Side-chain swaps in a minibinder against NapD

The binder covered a β-sheet surface of the chaperone NapD, from Rhodocyclales, where hydrophobic side chains lay among polar and charged ones. The 94-residue starting design laid its first helix across this sheet and paired its first strand with a target strand.

Target sequence: MNTTASEAISISSLIVGAQPAKAAAVRASLGTLAGVEVHAVTEDGRMIVTVEAASDDATVQAFETIRRLPGVLSAAMVYHRYESDPDGEV

Starting binder: SPLELQVNLFKEAIEMVLIKLKERGIKDYEAVFTAEVEDPDGDPGRPSVFVVTVEVVDGEVRVRTEAYFIKNKELLRLLYEMAREVKAFARRLQ

Here is the predicted structure of the unmutated complex.
């Protein structure tokens, strides 16, 4: 009996551009979002952000939320794994 | 330089995902990373796109690249160098 379960994890990364004067506020807002982590912020207000979610739909919702945050100029998705390792035993 | 900055940001974004995959215990995968890049020599009506595919199967890492509408030679050089660095990074994570 194959009992191996693939955990469906959507892991994505974005490069988020913010107005430099608002970068700290944008980073703080990103920090309130579940599964979202800011890894680096440049002087010109670009941020490397990862999104970990239970589904692709949840990832899309997170991406839309990020794009609408006050001070966000752009969100470019570098995206994404859609396949986990299901060991494959039958 | 602006070219190096955008390529390094793309590399770091890729590497963070690979770290997350390792943290979640995902050992075999195919991850496709796509970036629209700013090409100083690019055509205004066509997005310049670079794709990096990282495949890990049984600890063996393969990295493939695709370049679309990228004309600037220095940008291409940096992108290919970045892909090699991603491969080396992914191999170290194994």
């Amino acid at each position: 009996m194959n009992t191996t379960a693939s955990e469906a994890i959507s892991i994505s990364s974005l490069i988020v551009g913010a107005q430099p004067a608002k970068a700290a506020a944008v980073r703080a807002s990103l920090g309130t979002l579940a599964g979202v982590e800011v890894h680096a912020v440049t002087e010109d207000g670009r941020m490397i952000v990862t999104v970990e979610a239970a589904s692709d739909d949840a990832t899309v919702q997170a991406f839309e939320t990020i794009r609408r945050l006050p001070g966000v100029l752009s969100a470019a998705m570098v995206y994404h794994r859609y396949e986990s390792d299901p060991d494959g035993e039958v | 330089s602006p070219l190096e900055l955008q390529v390094n940001l793309f590399k770091e974004a890729i590497e963070m995902v690979l770290i997350k995959l390792k943290e979640r215990g995902i050992k075999d995968y195919e991850a496709v990373f796509t970036a629209e890049v700013e090409d100083p020599d690019g055509d205004p009506g066509r997005p310049s796109v670079f794709v990096v595919t990282v495949e890990v199967v049984d600890g063996e890492v393969r990295v493939r690249t695709e370049a679309y509408f990228i004309k600037n030679k220095e940008l291409l050089r940096l992108l290919y160098e970045m892909a090699r660095e991603v491969k080396a990074f992914a191999r170290r994570l194994q």

All structures and outcomes here were computed, so they are plausible predictions that no experiment has checked. Each mutant was compared with the baseline, the best design up to that point. Swaps always refer to the binder.

The first mutant combined A13I and F33L. Helix residue A13 made a backbone hydrogen bond to target S13, and both it and strand residue F33 rested against target V78. The pair was predicted to impair binding. No reliable pose emerged, possibly because branched isoleucine needed more room than alanine, though the F33 swap could also have contributed.

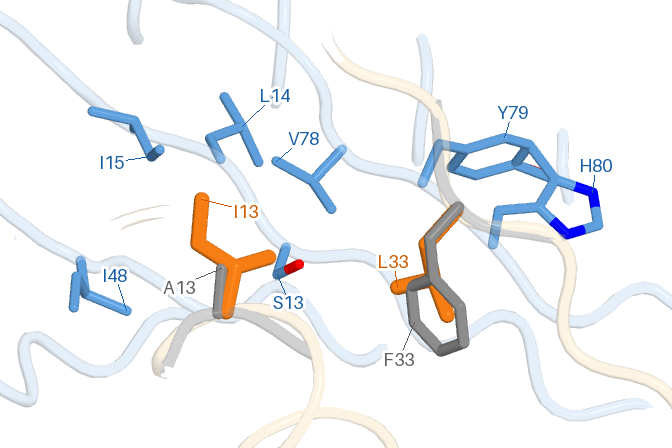
A13I and F33L laid onto the earlier pose near target S13, I48 and V78, with old side chains gray, new ones orange and target residues blue. In every panel, a dashed line is a polar contact in that particular model; the text follows the consensus of the predictions, so the two can differ.

D28E and E38M changed loop residues that only grazed target E83 and R46, respectively. Predicted binding was essentially unchanged, and the baseline stayed. Neither new side chain kept a steady contact, suggesting that both positions were peripheral.

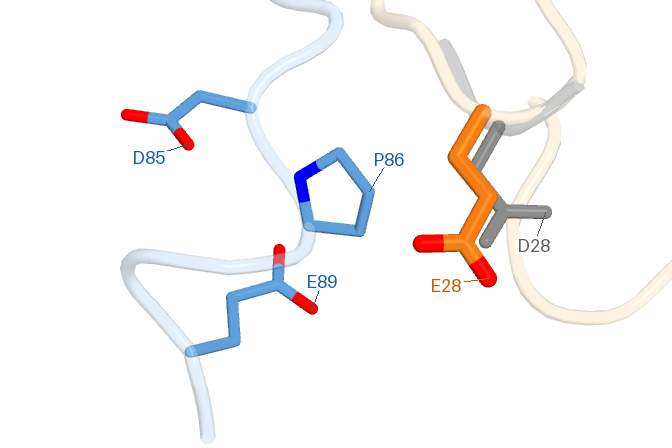
D28E with target D85, P86 and E89.

Next came E12M and Y29F. Helix residue E12 lay against target I48, while strand residue Y29 brushed target R81. The calculation favored this mutant, and it became the baseline. M12 still met I48, and F29 lightly touched target Y82 and E83. Methionine probably suited isoleucine better than a carboxylate did, although neither swap was tested alone.

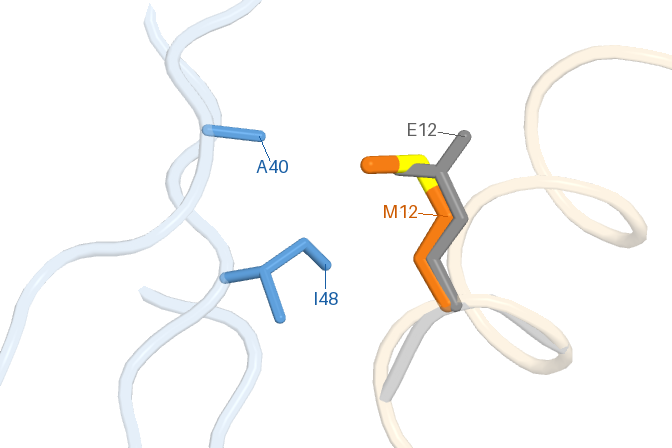
E12M with target A40 and I48.

M16E replaced a helix methionine that leaned on target H39. It was expected to reduce affinity. Glutamate kept the contact and added a hydrogen bond to H39, but that bond may not have repaid the cost of partly burying a charge.

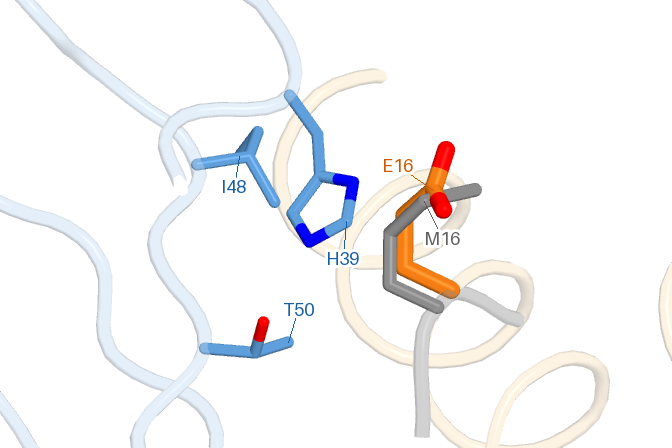
M16E with target H39, I48 and T50.

L21K and T34S were made together. In this baseline, helix residue L21 only skimmed target I11 and Y82, and strand residue T34 lightly touched target M77, V78 and Y79. The pair was predicted to improve binding greatly and was carried forward. K21 lay against target Y79, hydrogen-bonded to it and formed a salt bridge with target E83, while S34 paired backbone to backbone with V78. Binder M12, I26 and E30 gained contacts with target A40, E83 and R81, respectively. Lysine's long chain and charged tip seemed well matched to this site, but serine may have shared the credit.

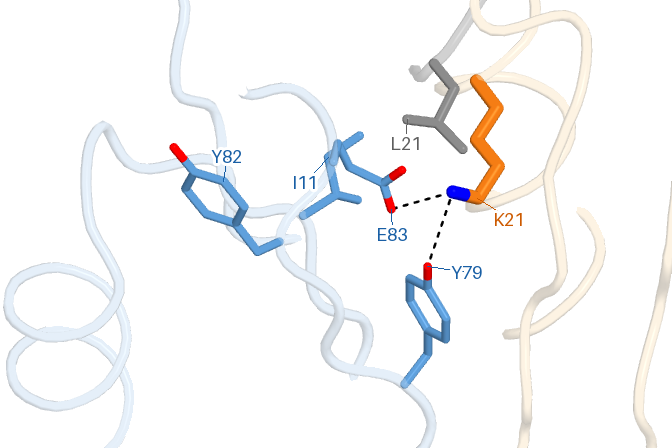
L21K with target I11, Y79, Y82 and E83.

L5F changed an early helix residue that rested on target R46. The calculation showed no clear preference, so leucine stayed. The ring reached target T42 and D44 as well as R46, but binder K20 lost its salt bridge to target E52, perhaps offsetting the wider contact.

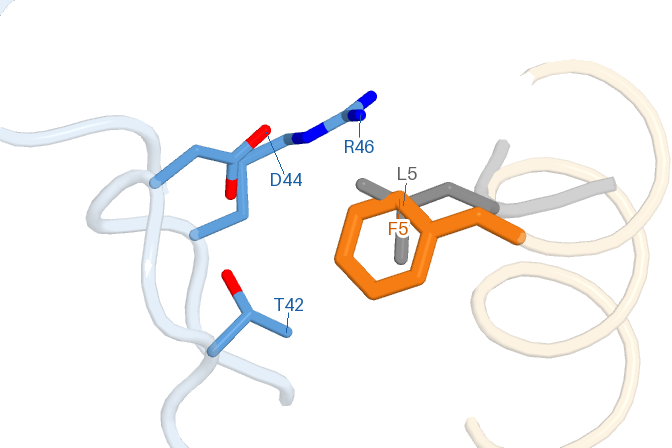
L5F with target T42, D44 and R46.

R24W and F33V altered a helix arginine salt-bridged to target E52 and the phenylalanine lying on target V78 and Y79. A large drop in affinity was expected. W24 touched target I9 and I11 and hydrogen-bonded to E52, but offered no positive charge, and binder E23 now sat close to that like-charged glutamate. V33 reached only V78. Poorer charge pairing and lost aromatic packing were both plausible causes.

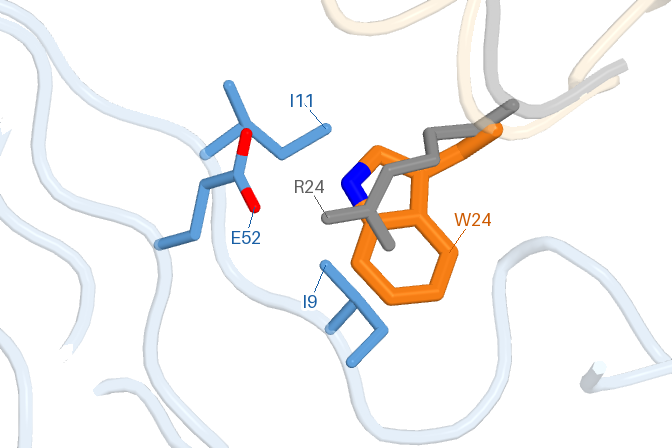
R24W near target I9, I11 and E52, with the old binder laid onto the new pose.

A31M lengthened a strand residue that sat against target Y79. The calculation disfavored it. M31 still touched Y79, but binder V17 lost its contact with that ring and K21 its hydrogen bond, suggesting that methionine crowded its neighbors.

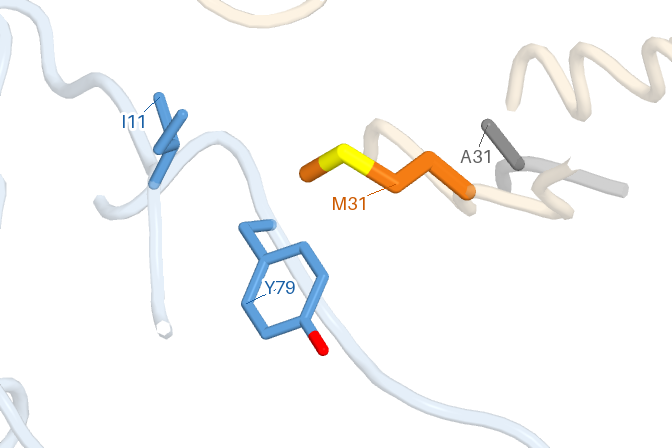
A31M with target I11 and Y79.

L9P and R24E replaced a helix leucine nestled among target T42, R46 and I48, and the arginine paired with target E52. They were predicted to impair binding severely. The model could not place the binder with confidence. Proline tends to break helices and glutamate would be repelled by E52, so either might have been responsible.

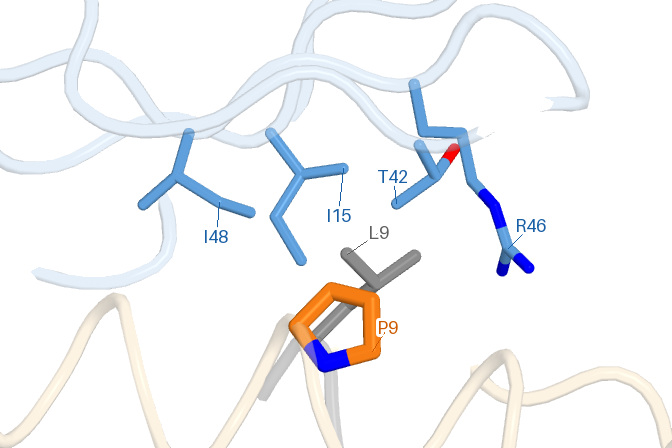
L9P with target I15, T42, R46 and I48.

The next mutant carried K20Y and I26R. Helix residue K20 touched target I11 and formed salt bridges with target E37 and E52, while loop residue I26 lay against target E83. The calculation strongly disfavored the combination. The pose shifted, Y20 hydrogen-bonded to E52 in place of the salt bridges, and R26 approached the like-charged target R81. Binder K21 also lost its bridge to E83. Both swaps probably worsened the charge match.

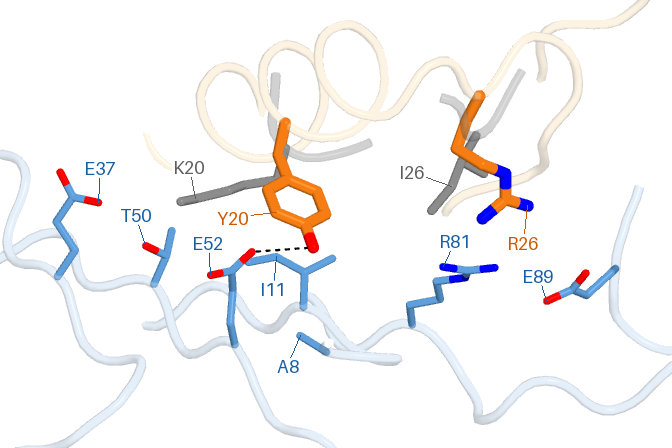
K20Y and I26R with target I11, E37, E52 and R81.

L5F returned alongside I26H, at the positions touching target R46 and E83, respectively. This mutant was expected to reduce affinity sharply. The binder shifted, F5 again reached target T42, D44 and R46, and H26 merely brushed target I9 and I11. The hydrogen bond from binder K21 to target Y79 disappeared. Since L5F alone had been neutral, histidine was the likelier cause.

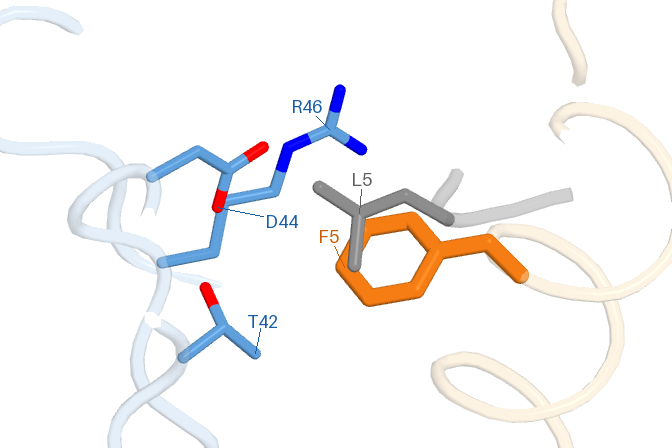
L5F with target T42, D44 and R46.

I26N changed only the loop isoleucine resting on target E83. It was predicted to impair binding greatly. Asparagine made only faint contact with E83, and binder E30 lost its backbone hydrogen bond to target R81. Together with the arginine and histidine mutants, this suggested that nonpolar bulk helped to seat the loop.

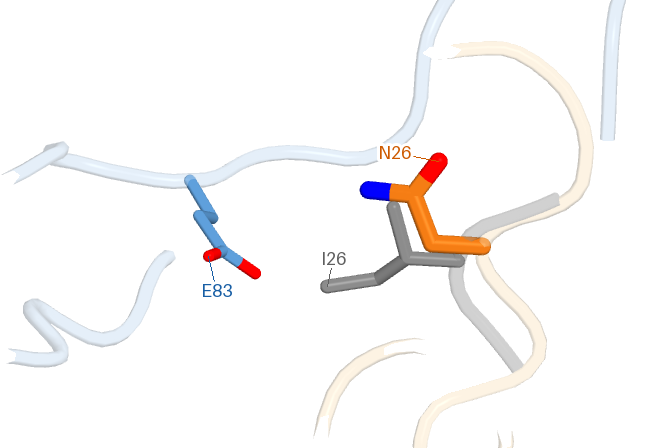
I26N with target E83.

R24K exchanged the arginine salt-bridged to target E52 for lysine. The swap was expected to enhance affinity and entered the baseline. K24 kept the bridge and also lay against target I9, so the slimmer side chain may have fitted better while preserving the charge. The hydrogen bond from binder E30 to target R81 vanished here too, suggesting that it was dispensable.

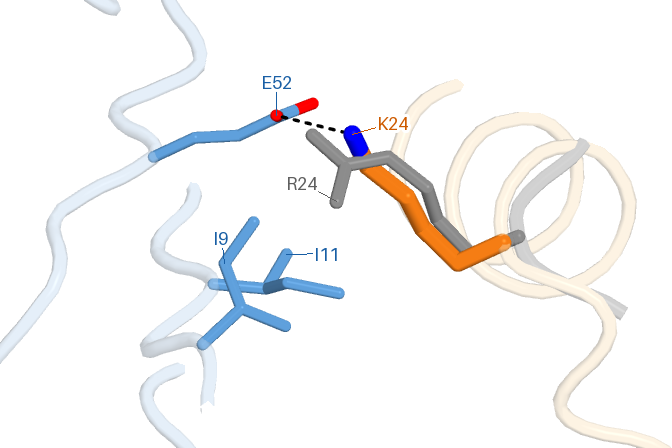
R24K with target I9, I11 and E52.

A35P changed a strand residue that had no lasting contact with the target. The calculation disfavored it heavily. P35 touched target V78, while binder F10 moved from V78 to target I15. Proline, rigid and lacking a backbone NH, may have strained the strand beside the pairing residue S34.

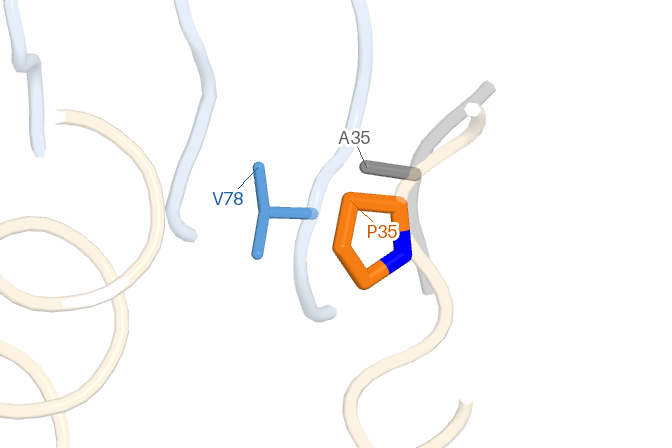
A35P with target V78.

A88E lay in the second helix, where alanine made no steady target contact. Predicted affinity hardly moved, and the swap was not kept. Glutamate likewise stayed clear of the target, which probably explained the indifference.

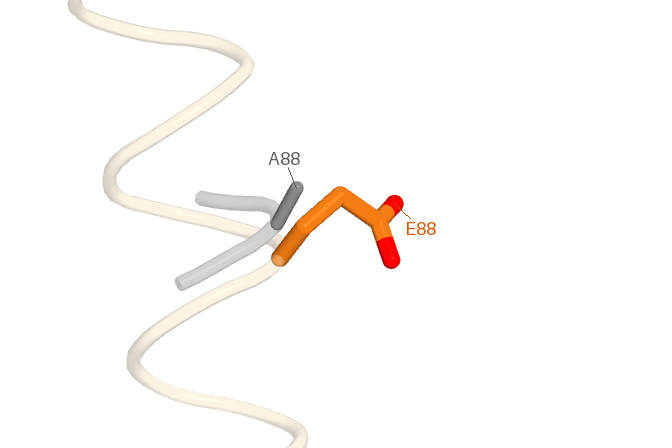
A88E, with no target residue close enough to draw.

L5V and A13L were then combined. L5 rested on target T42 and R46, while A13 touched target I48 and V78 and hydrogen-bonded to target S13 through its backbone. The pair was predicted to impair binding severely. No dependable pose was found, as with the earlier A13I mutant. Both results pointed to limited room at position 13, although each included a second swap.

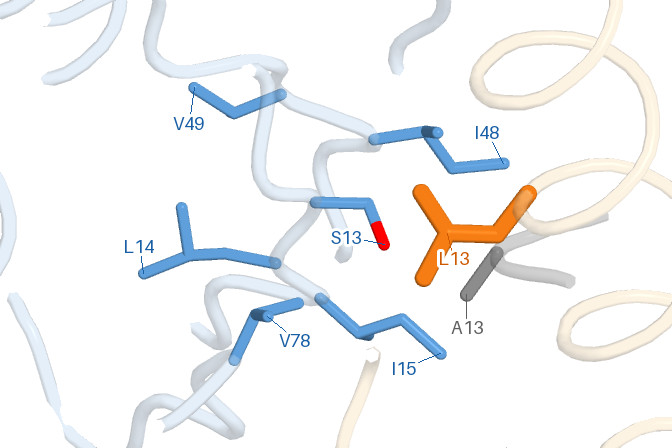
A13L with target S13, I15, I48 and V78.

A35P was also paired with R64N, in the third strand, and neither original residue had a steady target contact. The mutant was expected to reduce affinity. P35 again met target V78, N64 found no partner, and binder K27 picked up target G88. Strand strain remained plausible, but the contacts did not clearly explain why the penalty was milder than for A35P alone.

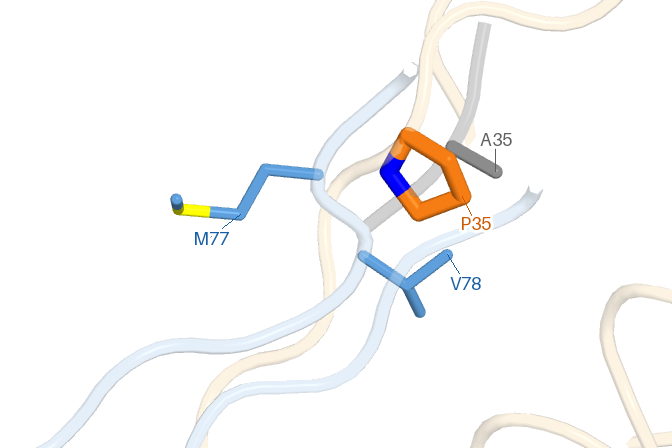
A35P with target M77 and V78.

The best design carried E12M, L21K, R24K, Y29F and T34S. It had a confidently modelled interface and was predicted to bind far better than the starting design.

Final binder: SPLELQVNLFKMAIEMVLIKKKEKGIKDFEAVFSAEVEDPDGDPGRPSVFVVTVEVVDGEVRVRTEAYFIKNKELLRLLYEMAREVKAFARRLQ

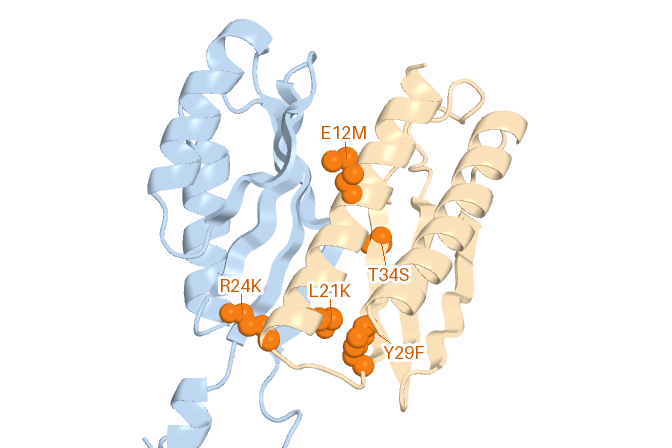
The final complex, with the target pale blue, the binder pale orange and the changed side chains as orange spheres.

For this target, the predictions favored a helix with nonpolar side chains along its early turns: binder L5, L9, M12 and M16 covering target H39, A40, T42, R46 and I48, with F10 on target V78, V17 on target S13 and Y79, and a small residue at 13. Further along, they favored positive charges, with binder K20 facing target E37 and E52, K21 meeting Y79 and E83, and K24 bridging to E52 beside I9. The following loop and strand did best with isoleucine at 26, alanine at 31, phenylalanine at 33 over target V78 and Y79, and the backbone of S34 paired with V78. The calculations argued against glutamate at 16, polar residues at 26, extra bulk at 31 and proline at 35. Less certainly, because the swaps came in pairs, they also argued against enlarging residue 13, placing proline at 9, replacing F33 with a smaller side chain, or removing the positive charge at 20 or 24.